# Antibody variants against an XRE family transcriptional regulator

The target was an XRE family transcriptional regulator from Polyangium: MSEHDQDHDKTPDSLPPVLSTEQADRVRRALAPVVASRGLWQMADAIGYAPMYVQAFLRGQLACTLHFATCVAHALDVDLDALVRGGGP

The starting antibody Fv, with heavy (HC) and light (LC) chains each numbered sequentially: VH: QVQLVQSGAEVKKPGASVKVSCKGSGYTFTDLTIHWVRQAPGQRLEWIGEIWFDQGVTKYNQKFKGRVTLTVDISASTAYMELSSLRSEDTAVYYCARFPLRVRRGPYKQIWGQGTLVTVSS VL: DVVMTQSPLSLPVTPGEPASISCRSSQSLLNGDGDSFLNWYLQKPGQSPQLLIYGVSYRASGVPDRFSGSGSGTDFTLKISRVEAEDVGVYYCMQWEHVPYTFGQGTKVEIK

This is the structural model for those sequences.
Amino acid sequence: MSEHDQDHDKTPDSLPPVLSTEQADRVRRALAPVVASRGLWQMADAIGYAPMYVQAFLRGQLACTLHFATCVAHALDVDLDALVRGGGP
Amino acid sequence: QVQLVQSGAEVKKPGASVKVSCKGSGYTFTDLTIHWVRQAPGQRLEWIGEIWFDQGVTKYNQKFKGRVTLTVDISASTAYMELSSLRSEDTAVYYCARFPLRVRRGPYKQIWGQGTLVTVSS
Amino acid sequence: DVVMTQSPLSLPVTPGEPASISCRSSQSLLNGDGDSFLNWYLQKPGQSPQLLIYGVSYRASGVPDRFSGSGSGTDFTLKISRVEAEDVGVYYCMQWEHVPYTFGQGTKVEIK
């Protein structure tokens, strides 16, 4: 078993890539109702991020990193491309 | 084995500035938040602010917003708190603490630095 | 700012007996889905604070099961089912739902 006891990613020392504002809003719109119905702490655990991170993201205080969006897609059991793809005008 | 080691005690005069460092050891510094908290002698803990390494976002207690700056040097695994226009009321032990941004299922872990005494006196 | 009020402020205890500490917030800590960002810390003499309980009732890594937290909304309680000598120190509740995050006054637990 590895030494890290968390779902830490050994990322580079630079800031991670982020999605566009529109893509982030789509992730937020998909995630918010599930968090409301299942609970912030349970969904944060399923996503693999701290509850305060998920809350800050839902409140629009954070951009959406590609890694976070991927983790949300997995927790919601949806395709990442579908999650971030926009519909409508 | 993550540790936070803070810079040593400082004695300052009113009106000066202090910069406290908080050096992490370990290899996942970019997936955490560093919080700064102080404790004046015999007083409660007081939150100063936080910096999110993931996106470089800072949040400040507005009591300190005009006087405090939180920064990070990712390559050095070091966070900094600079407090300016010091007053005698700023005499306190200053702590840094890391909160993880990503967690496994199970208990939350926090790591606190050992504290840095800043004394402000004439 | 959210004011956190602890009771009692001083708690002399006999080893082996239970202890209970109350924490009240001036505003609800519910975040719209029923969860609360309320932590408990122990600061032992001469040491940095250490996390005991997060999210009202979850024990931090390495914290014995004699520590339990409960509460909702504005009223929260930390219980120690059987106090041990190593439990002496100052206990703080902290809310981190509303910026600025704020701590209670502290409850000094000591062996009588």

Every structure and binding outcome here was predicted by computer rather than measured.

Variant 1. LC p.Asp33Tyr and LC p.Asp35Tyr replaced aspartates that hydrogen-bonded to the target backbone around Leu40. The pair was predicted to strengthen binding greatly, and this variant became the parent, the basis for further substitutions. LC Tyr33 lay against target Val35, Leu40, Gln55 and Leu58, and LC Tyr35 against target Leu40, Trp41 and Pro51. This largely hydrophobic patch probably suited rings better than carboxylates, though neither substitution was tested alone.

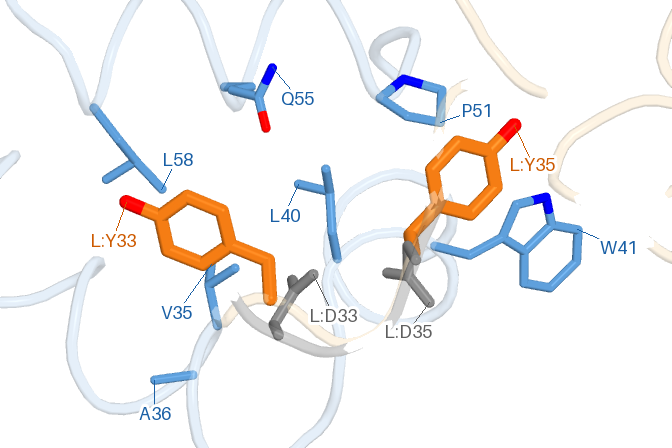
LC p.Asp33Tyr and LC p.Asp35Tyr near target Val35, Leu40 and Trp41, with old side chains gray, new ones orange and target residues blue. The close-ups each come from a single predicted structure, whose polar contacts are dashed; the discussion ignores those that don't recur across predictions.

Variant 2. HC p.Gln55Tyr changed a glutamine hydrogen-bonded to target Tyr53 and the Ala63 backbone, while HC p.Arg102Met changed an arginine resting on target Tyr49 and His67. The variant ranked lower than the parent. Methionine kept the arginine's neighbors, but tyrosine met target Ala63 and Thr65 without the glutamine's hydrogen bonds, a possible source of the loss.

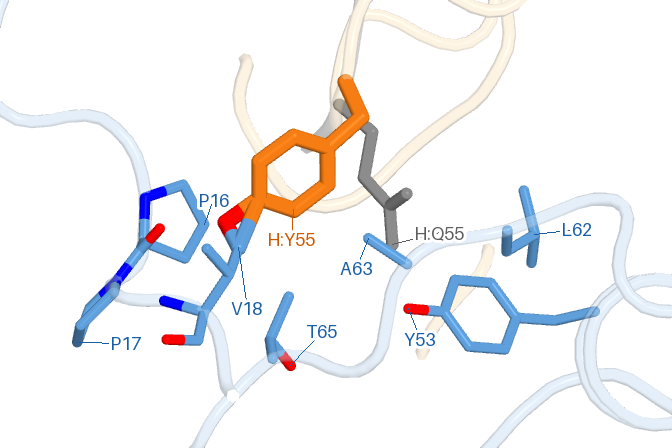
HC p.Gln55Tyr beside target Tyr53, Leu62, Ala63 and Thr65.

Variant 3. HC p.Leu101Val shortened a side chain touching target Tyr53, and LC p.Tyr58Arg replaced a ring against target Trp41. Superior by the score, this variant became the parent. Valine kept the backbone hydrogen bond to target Ala50 and added contact with Tyr49, while arginine stayed on Trp41. The HC loop may have fitted more snugly, but either substitution could have been responsible.

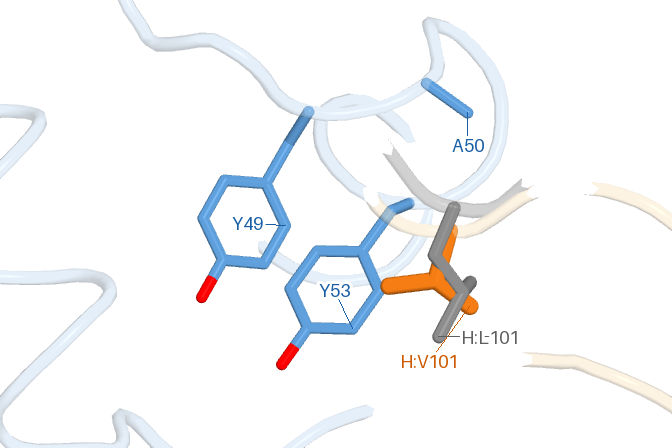
HC p.Leu101Val with target Tyr49, Ala50 and Tyr53.

Variant 4. LC p.Tyr35Lys and LC p.Phe37Thr removed rings that together covered target Leu40, Trp41, Pro51, Met52 and Gln55. Predicted binding weakened sharply. Both new side chains packed only against Trp41, suggesting that these polar replacements left much of the patch poorly covered.

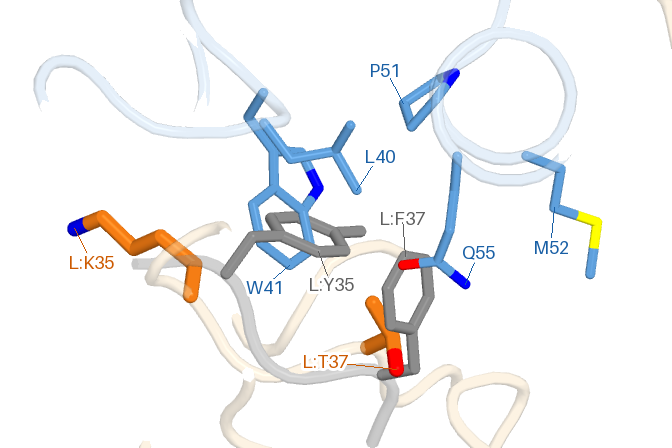
LC p.Tyr35Lys and LC p.Phe37Thr near target Leu40, Trp41, Pro51 and Met52.

Variant 5. HC p.Thr30Val altered a residue with no consistent target contact, and LC p.Phe37Leu replaced the ring nestled among target Leu40, Pro51, Met52 and Gln55. This variant ranked far lower. The antibody shifted on the target, with valine reaching Pro12 and leucine touching Trp41 and Gln55. Hydrophobicity alone may not have been enough to replace a flat ring.

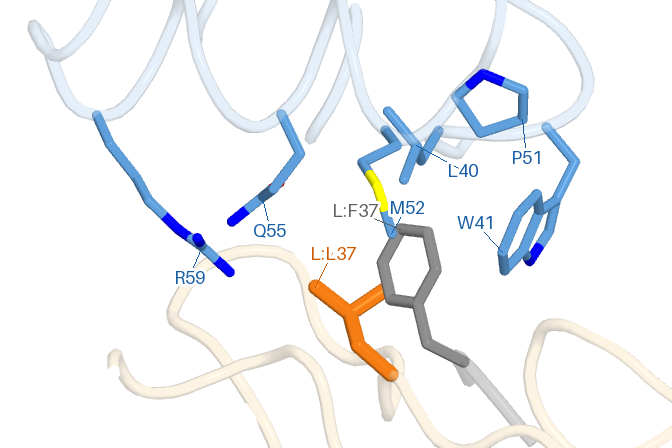
LC p.Phe37Leu among target Leu40, Trp41, Pro51, Met52 and Gln55.

Variant 6. HC p.Asp54Ser replaced a hydrogen-bond partner of target Tyr53, while LC p.Phe37Tyr added a hydroxyl to the ring contacting target Leu40 and Pro51. The result was far inferior by the score. Serine lost Tyr53, and tyrosine hydrogen-bonded to target Gln55 but left Leu40 and Pro51. The hydroxyl may have displaced the ring, although the serine could share the blame.

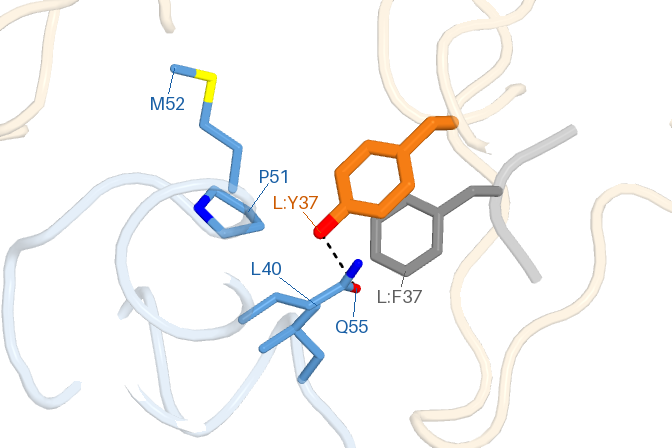
LC p.Phe37Tyr with target Leu40, Pro51, Met52 and Gln55.

Variant 7. HC p.Phe53Val, HC p.Gly56Arg and LC p.Trp96Leu came together. The phenylalanine had grazed target Leu15, the glycine had no lasting contact, and the tryptophan had rested on target Met52. The variant ranked higher and became the parent. Arginine hydrogen-bonded to the backbone of target Asp13, leucine kept Met52, and valine had no regular partner. The added bond plausibly helped, though its effect was not isolated.

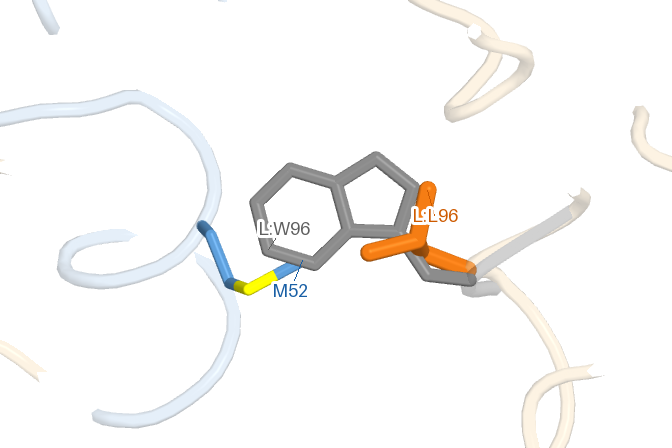
LC p.Trp96Leu beside target Met52, with the old binder overlaid on the new pose.

Variant 8. HC p.Val101Tyr, LC p.Glu97Asp and LC p.Tyr101Trp were combined. On the target, the valine had touched Tyr49 and Tyr53, the glutamate had hydrogen-bonded to Gln55 and formed a salt bridge with Arg59, and the tyrosine had brushed Met52. The combination was predicted to weaken binding greatly. HC Tyr101 kept the valine's contacts, but aspartate scarcely reached Arg59 and tryptophan found no stable partner. The shorter acid probably explained part of the drop.

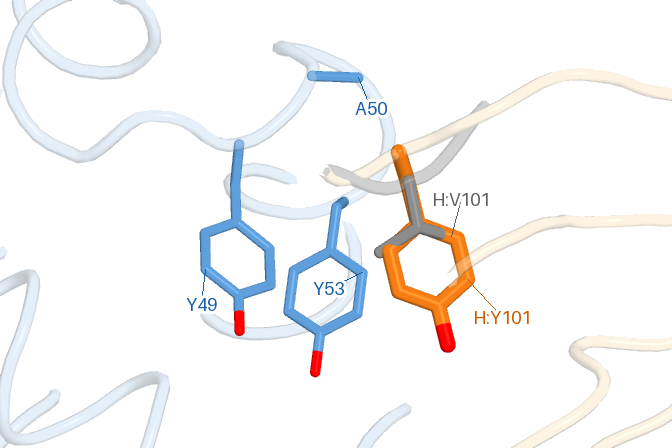
HC p.Val101Tyr near target Tyr49, Ala50 and Tyr53.

Variant 9. HC p.Arg56His changed the arginine bonded to target Asp13, and LC p.Glu97Asp again shortened the partner of target Gln55 and Arg59. By the score, the variant was inferior to the parent. Histidine lay against target Leu15 instead, and aspartate lost both the hydrogen bond and the salt bridge. Side-chain reach may have mattered at both positions.

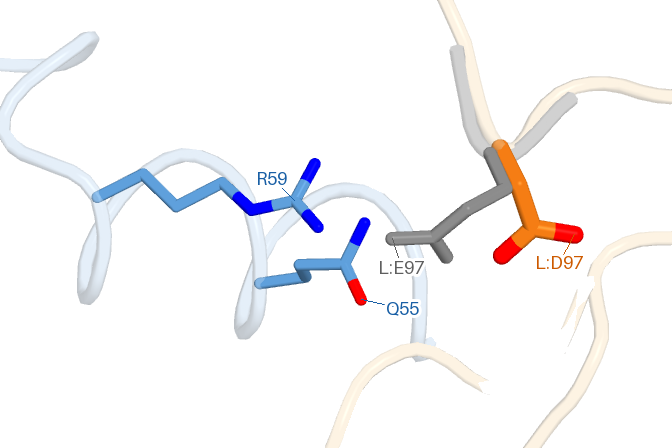
LC p.Glu97Asp with target Gln55 and Arg59.

Variant 10. HC p.Gln55Val and HC p.Arg102Ser replaced hydrogen-bond partners of target Tyr53 and His67, respectively, while LC p.Arg58Leu changed a neighbor of target Trp41. The trio ranked lower. Valine kept only the glutamine's packing, serine traded target Tyr49 and His67 for a bond to the Gly48 backbone, and leucine stayed on Trp41. The lost HC contacts seemed the likelier cause.

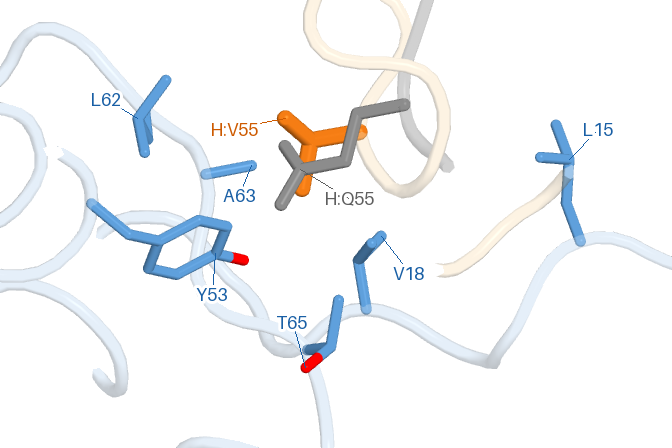
HC p.Gln55Val beside target Tyr53, Leu62 and Ala63.

Variant 11. HC p.Gln55His, HC p.Val103Ala and LC p.Arg58Tyr changed residues touching target Tyr53, Tyr49 and Trp41, respectively. Predicted binding was essentially unchanged, and the parent stayed. Histidine preserved the hydrogen bond to Tyr53, alanine lost packing but kept its backbone bond to target Gly48, and tyrosine lay on Trp41. Retaining those bonds may have made the substitutions tolerable.

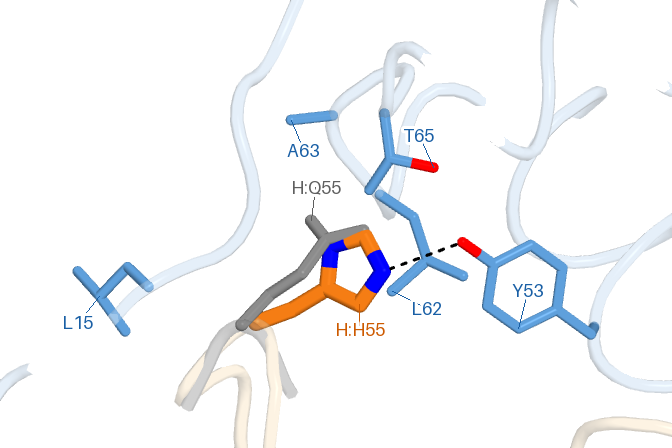
HC p.Gln55His near target Tyr53, Leu62 and Ala63.

Variant 12. HC p.Arg102His, LC p.Phe37Gln and LC p.Arg58Phe altered residues contacting target His67, the Leu40 and Pro51 patch, and Trp41, respectively. The variant ranked far below the parent. Histidine lost His67 and glutamine lost Leu40 and Pro51, while the new phenylalanine kept Trp41. Every replacement of LC Phe37 had shed that same packing, making it a likely common cause.

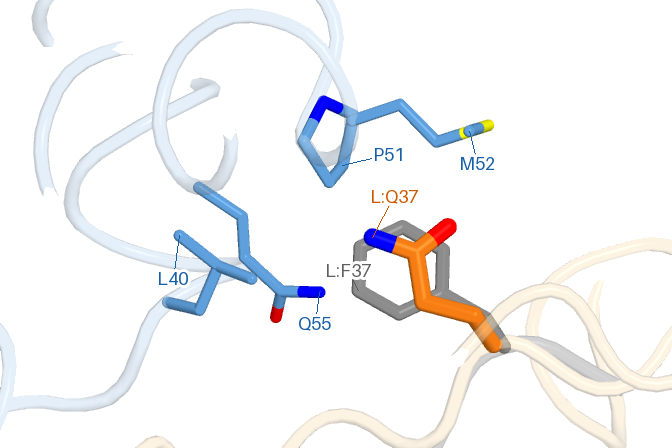
LC p.Phe37Gln among target Leu40, Pro51, Met52 and Gln55.

Variant 13. HC p.Trp52Phe shrank a ring spanning target Met52, Tyr53, Ala56 and Leu62, and LC p.Glu97Arg reversed the charge paired with target Arg59. Together they were predicted to weaken binding. Phenylalanine lost Met52, and the new arginine sat close to Arg59, probably turning attraction into repulsion.

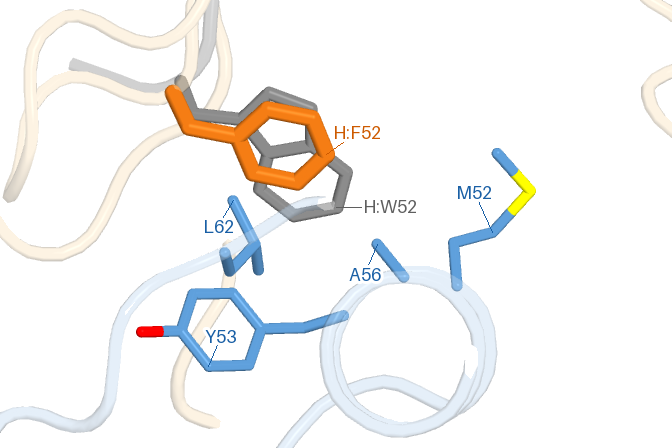
HC p.Trp52Phe with target Met52, Tyr53, Ala56 and Leu62.

Variant 14. HC p.Tyr27Pro changed a residue without persistent target contact, while LC p.Tyr54Ser removed a framework ring touching target Trp41. The variant ranked about level with the parent, which was retained. Neither new residue engaged the target consistently. The Trp41 contact may have been dispensable, or offset by gains such as a salt bridge between HC Arg56 and target Asp13.

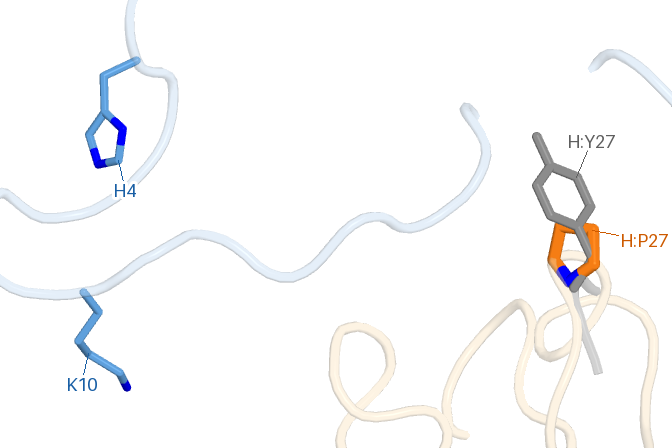
HC p.Tyr27Pro shown with target His4 and Lys10.

Variant 15. HC p.Trp52Phe again shrank the ring on target Met52 and Ala56, now alongside LC p.Tyr35Asp, which removed a ring on target Leu40, Trp41 and Pro51. By the score, the variant was comparable to the parent and did not replace it. Phenylalanine kept target Tyr53 and Leu62, and aspartate kept only Trp41. The contacts did not readily explain this tolerance, but it hinted that LC p.Glu97Arg drove the loss in variant 13.

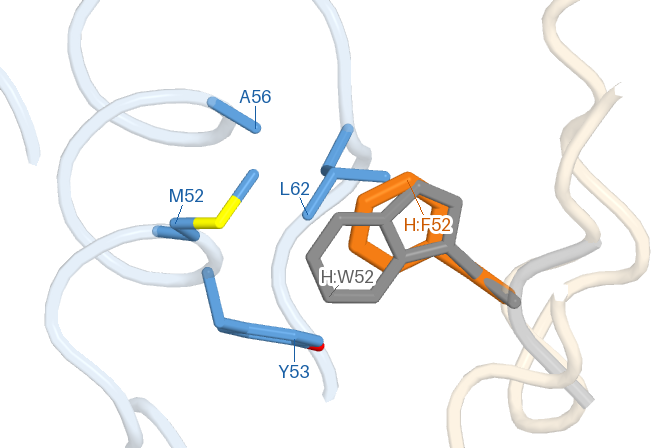
HC p.Trp52Phe beside target Met52, Tyr53, Ala56 and Leu62.

The best design was variant 7, which ranked far higher than the start. It carried HC p.Phe53Val, p.Gly56Arg and p.Leu101Val, together with LC p.Asp33Tyr, p.Asp35Tyr, p.Tyr58Arg and p.Trp96Leu.

Its sequence: VH: QVQLVQSGAEVKKPGASVKVSCKGSGYTFTDLTIHWVRQAPGQRLEWIGEIWVDQRVTKYNQKFKGRVTLTVDISASTAYMELSSLRSEDTAVYYCARFPVRVRRGPYKQIWGQGTLVTVSS VL: DVVMTQSPLSLPVTPGEPASISCRSSQSLLNGYGYSFLNWYLQKPGQSPQLLIYGVSRRASGVPDRFSGSGSGTDFTLKISRVEAEDVGVYYCMQLEHVPYTFGQGTKVEIK

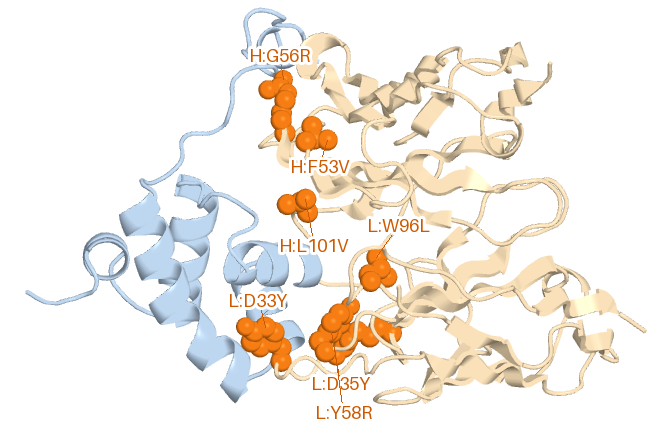
The final complex, with the target pale blue, the binder pale orange and side chains that differ from the start as orange spheres.

Against this target, the predictions favored aromatic cover for the patch around Leu40 and Pro51, supplied by LC Phe37 and LC Tyr33, with LC Tyr35 apparently more negotiable. They also favored a long acidic side chain at LC 97 to reach target Arg59, and glutamine or histidine at HC 55 to hydrogen-bond with target Tyr53. The best design placed compact HC Val101 along the target backbone, an aromatic ring at HC 52, and arginines at HC 56 and HC 102 facing target Asp13 and His67. Because substitutions always came in groups, these preferences remained inferences. The predictions argued most strongly against replacing LC Phe37, even with tyrosine or leucine, and also against shortening LC Glu97 or reversing its charge.